# Designing a minibinder against ribosomal protein bL17

The target is the bacterial large ribosomal subunit protein bL17.

Target sequence: MRHRKNVLKLGRTPSHRRALLANLAAALIIYKKIKTTTVKAKALRSFIERLITKARRGDLHSRKIILKYIPRKDVVRELVDEIAPKYADRPGGYTRITKIGQRRSDAADMALIELVGFEGVYKKRKEKSEKDRKKRKEKKEKEMKEAEKHAEETQLSEVEKSEKEKKE

Starting binder: HYDPELVEEAREVFEKAGLLEEFDRLMERGLTEEEFDVIYALRLMLGFVEDEGISLEEFRRIVLEIVEVINQ

A model of the two together, with the target as the first chain:
Amino acid sequence: MRHRKNVLKLGRTPSHRRALLANLAAALIIYKKIKTTTVKAKALRSFIERLITKARRGDLHSRKIILKYIPRKDVVRELVDEIAPKYADRPGGYTRITKIGQRRSDAADMALIELVGFEGVYKKRKEKSEKDRKKRKEKKEKEMKEAEKHAEETQLSEVEKSEKEKKE
Amino acid sequence: HYDPELVEEAREVFEKAGLLEEFDRLMERGLTEEEFDVIYALRLMLGFVEDEGISLEEFRRIVLEIVEVINQ
Repeated sequence: MRHRKNVLKLGRTPSHRRALLANLAAALIIYKKIKTTTVKAKALRSFIERLITKARRGDLHSRKIILKYIPRKDVVRELVDEIAPKYADRPGGYTRITKIGQRRSDAADMALIELVGFEGVYKKRKEKSEKDRKKRKEKKEKEMKEAEKHAEETQLSEVEKSEKEKKE
Repeated sequence: HYDPELVEEAREVFEKAGLLEEFDRLMERGLTEEEFDVIYALRLMLGFVEDEGISLEEFRRIVLEIVEVINQ
């Protein structure tokens, strides 16, 4: 019988290690609190609080910087649009770390890290708005294809029907 | 125990923070896989220095805080 210890050690370790903080941050943003080791919680606090400070600006440049560190658009949107505005009057200290004892298997010091002001709040992962945006995009693409099929566009296209396109 | 390339990348983090002596002590002590993973992930935060999100002095403090937790 073969023991599968080698499966736990993957050659993808460098990519996984680079994603460690981004993945922890995404989980914290989604669930508002997570349990992890104290060392991970402290590293995560430093990482996420800087991103929250950037997110409070809310402009396109800040979003691009945050995406560099958390390459998940849905998570960054929640951070910038839902979470950071709640901290408008708070210049820092957006997280709380609570020591919760040692893990039994390896005696690792465990901690709870949570977003201040979101205690008891749980955001459902269901994102109806993304489905609606995707449907609109598909509909718009279909309409554009039909327009191209029927259009014999020479010089007239931009002027001739501009008044008609003002339907509202 | 770790791939020498990964160790060198982690060492660069500590070098930029001015903490090579602490890195050498950590490697001599030995790190668990988790401890090394966290130290290695600090590479991502070095980007905050470049993006003017934190000063190099603040980055050094973050690294030292993590080292202190590991050494407990």

Every structure and binding outcome here comes from prediction, not measurement.

## Design 1

Problem: Binder L44 and F48 both rest against target F47 and Y69, and F48 also reaches target R50 and L51. What is the predicted verdict on L44S with F48L?

Solution: Detrimental. The binder adopts a different pose, with both new residues against target Y31. Shrinking these hydrophobic side chains probably weakens the original anchor.

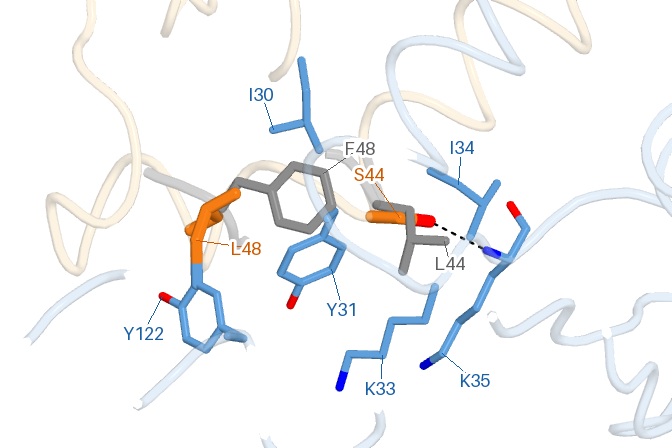
L44S and F48L near target Y31, I34 and K35, with the old binder laid onto the new pose (old side chains gray, new orange, target residues blue). These views use one predicted model apiece and draw its polar contacts as dashes; the text goes by what most predictions agree on, which may be fewer bonds.

## Design 2

Problem: Binder V38 touches target V39 and K40, Y40 touches target R17 and R18, and M45 meets target L21, S46 and F47. Which way do V38I, Y40V and M45V push predicted binding?

Solution: Sharply downward. I38 adds target L20 and A43, but V40 only grazes R18, losing a hydrogen bond, and V45 keeps just F47. The two short valines may leave too much surface uncovered.

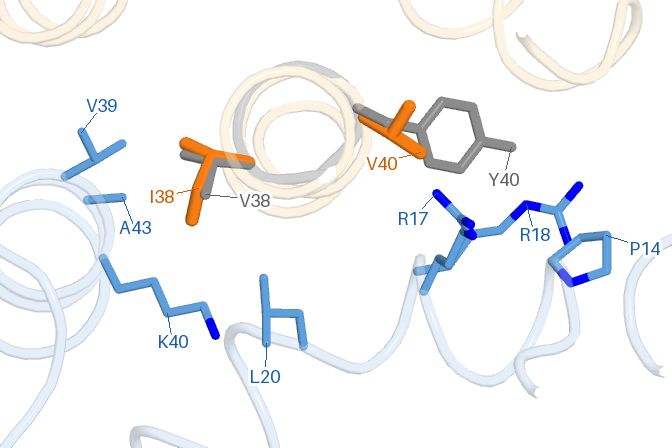
V38I and Y40V near target R17, R18, V39 and K40.

## Design 3

Problem: Binder L6 lies against target P14 and R17. A colleague expects L6E to weaken binding. Does the prediction agree?

Solution: No, predicted binding strengthens, and this becomes the current lead. E6 forms a salt bridge with R17. A carboxylate apparently suits this basic spot well enough to outweigh some lost packing along the binder's third helix.

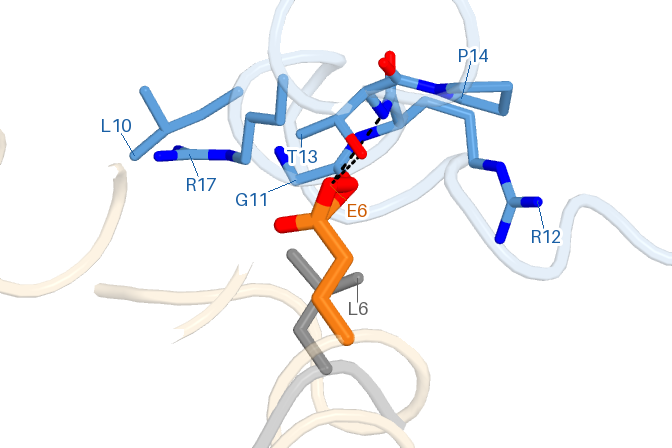
L6E beside target P14 and R17.

## Design 4

Problem: Binder H1 has no lasting target contact, while I62 touches target S46. Does H1Y with I62Y retain, exceed or fall short of the current lead's predicted binding?

Solution: It falls far short. Y1 remains unengaged, and Y62 adds target R50. Binder I54 loses R50, and binder F48 loses its backbone hydrogen bond to target Y69, suggesting that the larger ring disturbs the fit.

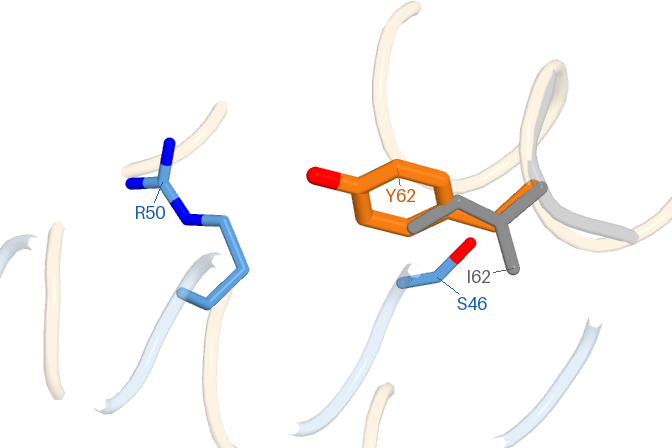
I62Y beside target S46 and R50.

## Design 5

Problem: Binder D37 forms a salt bridge with target R17. Is the effect of D37V on computed affinity positive, negative or null?

Solution: Strongly negative. Valine touches target R17 and L20 but cannot pair with a charge. The added packing seems a poor substitute for the salt bridge.

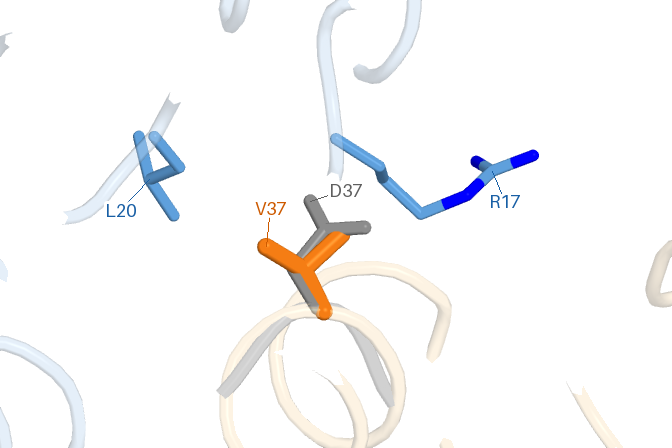
D37V near target R17 and L20, with the old binder laid onto the new pose.

## Design 6

Problem: Binder A41 sits against target L21. What is the predicted verdict on A41M?

Solution: Highly detrimental, although methionine reaches target L20, L21 and L24. The contacts alone do not explain this; perhaps the third helix seats best with a small residue here.

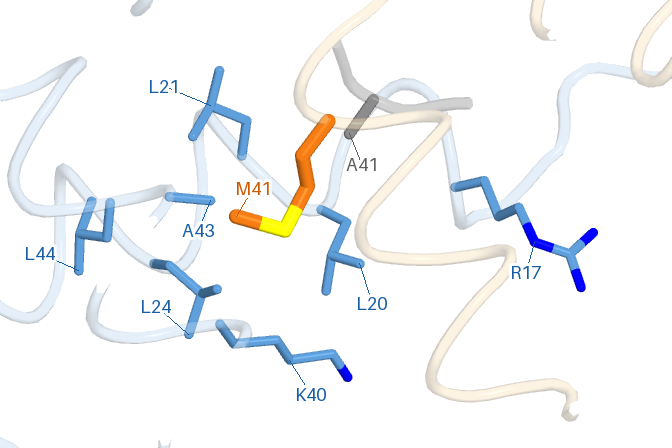
A41M among target L20, L21 and L24.

## Design 7

Problem: Binder G47 makes a backbone hydrogen bond to target Y69, while R61 has no regular target partner. In which direction do G47A and R61K move modelled binding?

Solution: Upward, and both join the current lead. A47 packs against Y69 and K61 stays free, while binder L44 gains target L21. Alanine may help by adding a methyl group and stabilizing the helix, though neither mutation is tested alone.

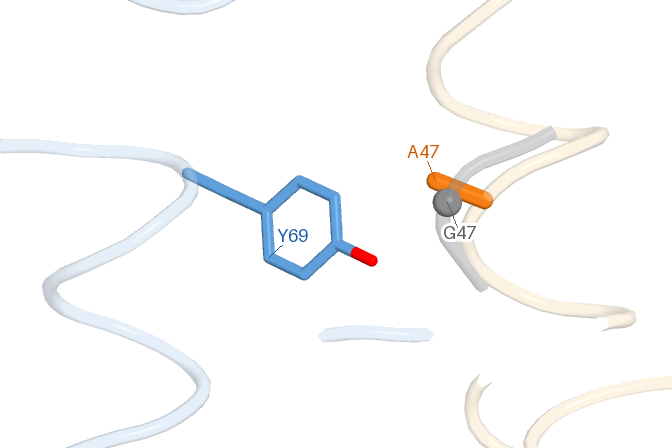
G47A beside target Y69.

## Design 8

Problem: Binder E6 pairs with target R17, L44 contacts target L21, F47 and Y69, and E65 pairs with target K42 and R45. Are E6K, L44I and E65D together predicted to weaken binding, as a colleague suspects?

Solution: Yes, greatly, and no reliable pose emerges. Lysine could repel R17, branched isoleucine could fit poorly, and aspartate shortens the acid's reach.

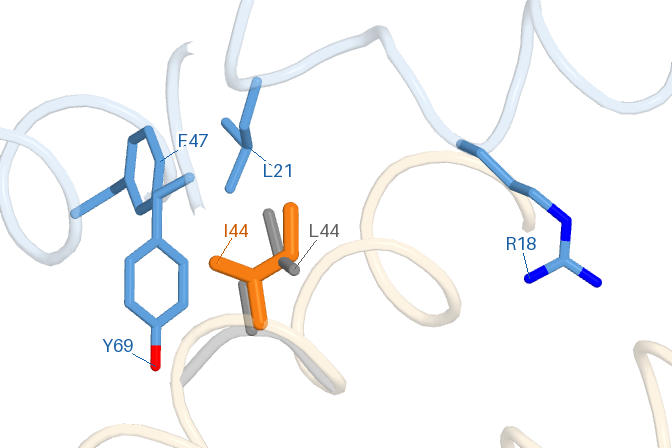
L44I near target L21, F47 and Y69, with the variant laid onto the earlier pose.

## Design 9

Problem: Binder E9 grazes target R18, while E34 hydrogen-bonds to target T37 and touches target V39 and K40. Does E9A with E34R match, beat or trail the current lead in predicted binding?

Solution: It trails badly, and the binder's placement becomes uncertain. Removing acids and adding arginine plausibly works against this positively charged surface.

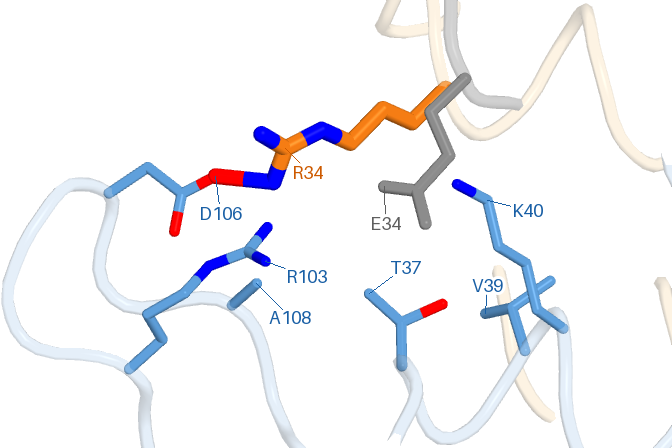
E34R near target T37, K40 and R103.

## Design 10

Problem: Binder D51 pairs with target K68 and hydrogen-bonds to target Y69; binder V69 touches target T38, V39 and K42. Do D51N and V69P have a positive, negative or null effect on expected affinity?

Solution: Strongly negative, with no trustworthy pose. Asparagine removes a charge and proline may distort the fourth helix; either could be responsible.

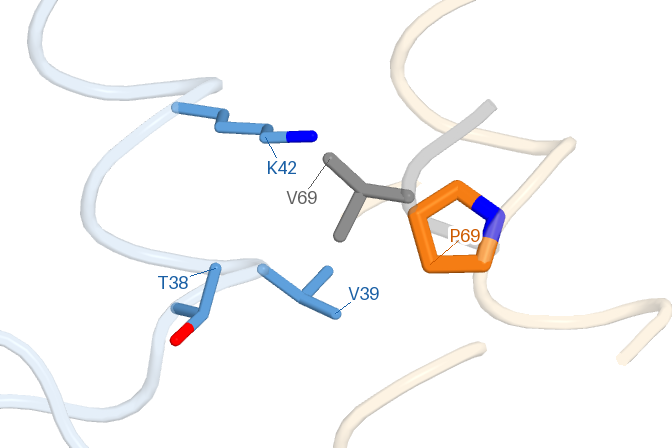
V69P near target T38, V39 and K42.

## Design 11

Problem: Binder M45 touches target S46 and F47, whereas binder E21 and V49 make no consistent contact. What verdict does the prediction give E21D, M45I and V49M?

Solution: Beneficial, so all three enter the current lead. I45 contacts target L21 and F47, M49 reaches target R50, and D21 stays off the interface. Binder F48 trades target F47 for K54 and I65. Better packing is a plausible cause, but no single mutation can take the credit.

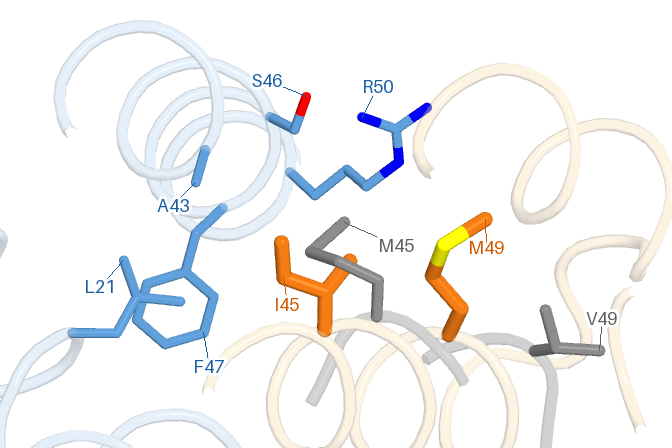
M45I and V49M near target L21, F47 and R50.

## Design 12

Problem: Binder M49 lies along target R50. Which way does M49E shift predicted binding?

Solution: Downward. E49 keeps the contact and adds a salt bridge to R50, while binder E6 loses a hydrogen bond to target S15. Since binder E58 already pairs with R50, another acid may not repay the cost of shedding its water.

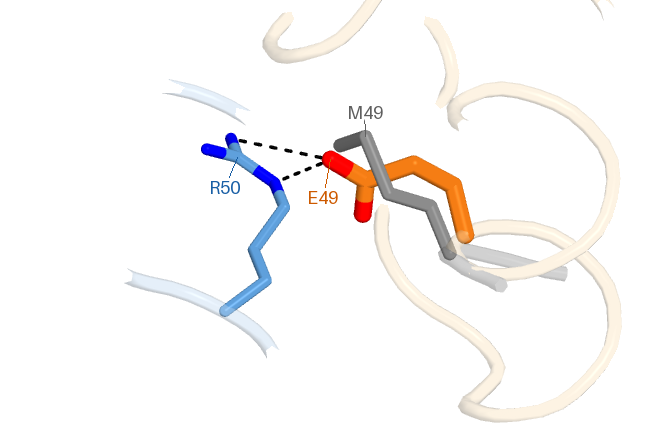
M49E beside target R50.

## Design 13

Problem: Binder I66 nestles against target K42 and A43. A colleague thinks I66K will lower predicted affinity. Does it?

Solution: Yes, by a wide margin, and the binder cannot be placed reliably. The mutation probably sacrifices hydrophobic packing while putting a positive charge beside K42.

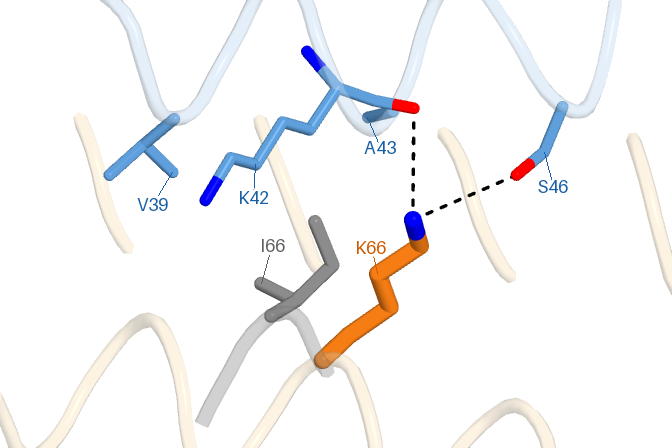
I66K near target K42 and A43.

## Design 14

Problem: Binder A47 contacts target Y69, M49 touches target R50, and E52 pairs with target K54. With A47S, M49R and E52Y, does modelled binding equal, exceed or fall below the current lead's?

Solution: It falls far below. S47 scarcely meets Y69, R49 disengages, and Y52 touches target K54 and I65 without a salt bridge. Binder F48 loses those same two partners. Repulsion from R50 and competition between the aromatic rings may both contribute.

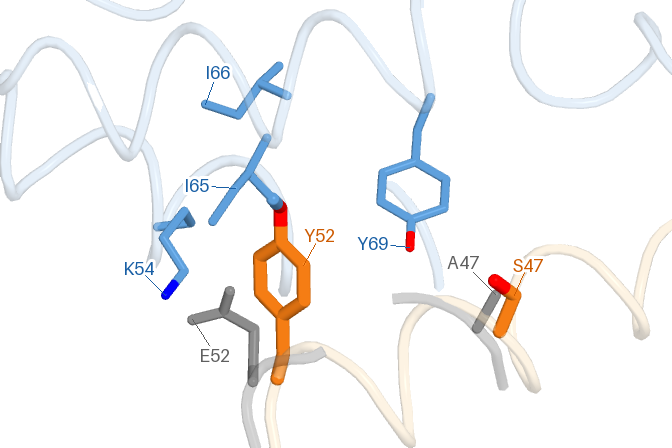
E52Y and A47S near target K54, I65 and Y69.

## Design 15

Problem: Binder E9 pairs with target R18, and F48 sits among target R50, L51, K54, I65 and Y69. Is the predicted effect of E9D with F48W positive, negative or null?

Solution: Strongly negative. D9 loses the salt bridge, while W48 adds target I66 but loses the backbone hydrogen bond to Y69. Aspartate may be too short, tryptophan too bulky, or both.

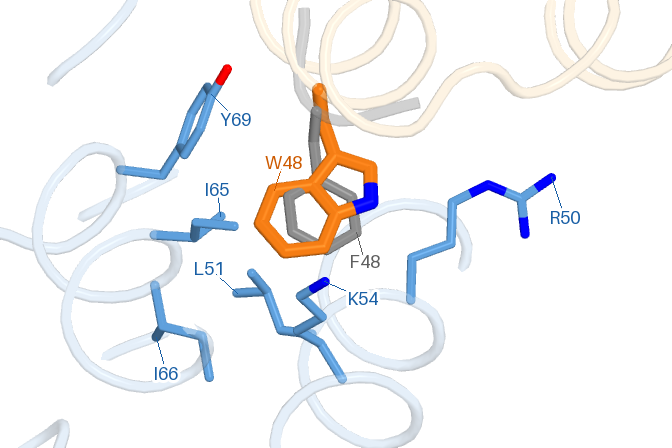
F48W among target L51, I65, I66 and Y69.

## Design 16

Problem: Binder E9 pairs with target R18, V38 touches target V39 and K40, and binder I66 meets target K42 and A43. What is the computed verdict on E9D, V38F and I66N?

Solution: Highly detrimental, with no dependable pose. A shorter acid, a crowding ring and a polar residue at a packing site are all possible causes.

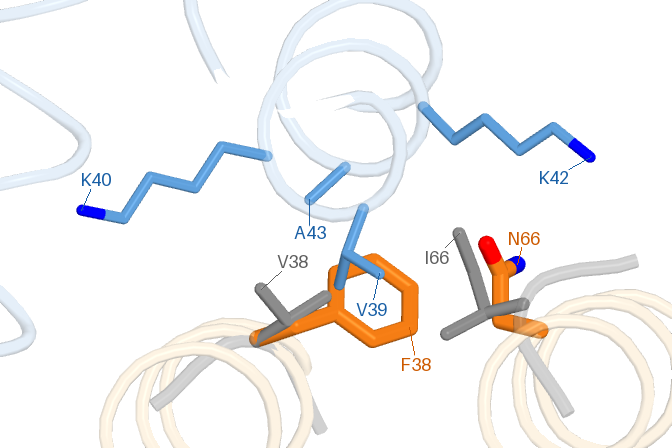
V38F and I66N near target V39, K40, K42 and A43.

## What the target wants

Design 11 is the best overall, carrying L6E, E21D, M45I, G47A, V49M and R61K. Its predicted binding is far better than the starting binder's.

Final binder: HYDPEEVEEAREVFEKAGLLDEFDRLMERGLTEEEFDVIYALRLILAFMEDEGISLEEFRKIVLEIVEVINQ

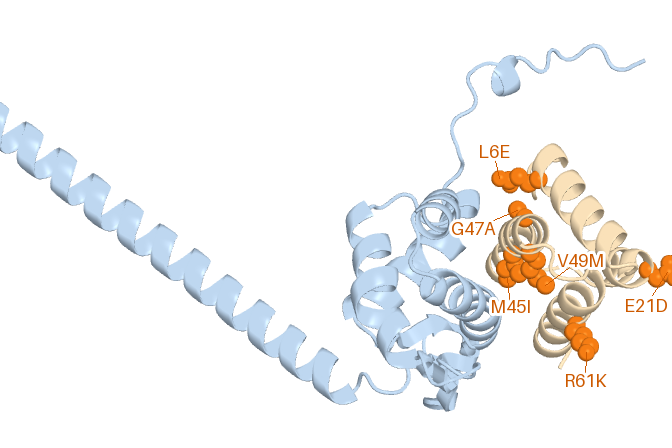
The final complex, with the target pale blue, the binder pale orange and side chains that differ from the start as orange spheres.

The predictions favor a hydrophobic center on the binder's third helix. Binder L44 and I45 cover target L21 and F47, binder F48 lies among target L51, I65 and Y69, and binder M49 rests on target R50. Alanine appears to suit binder positions 41 and 47. Aliphatic binder residues V38, I62, I66 and V69 extend the packing along the target helix that carries V39, K42 and S46.

Around that center, the predictions favor binder acids facing target bases: E6 and D37 with R17, E9 with R18, D51 with K68, E52 with K54, E58 with R50, and E65 with K42 and R45. Single mutations support the acids at 6 and 37 most directly.

They disfavor methionine at binder position 41, glutamate at 49 and lysine at 66. Combined mutations also caution against reversing interface acids to bases, shrinking the central hydrophobic residues, introducing larger aromatic rings and putting proline in a contacting helix. Added contacts alone do not guarantee better predicted binding.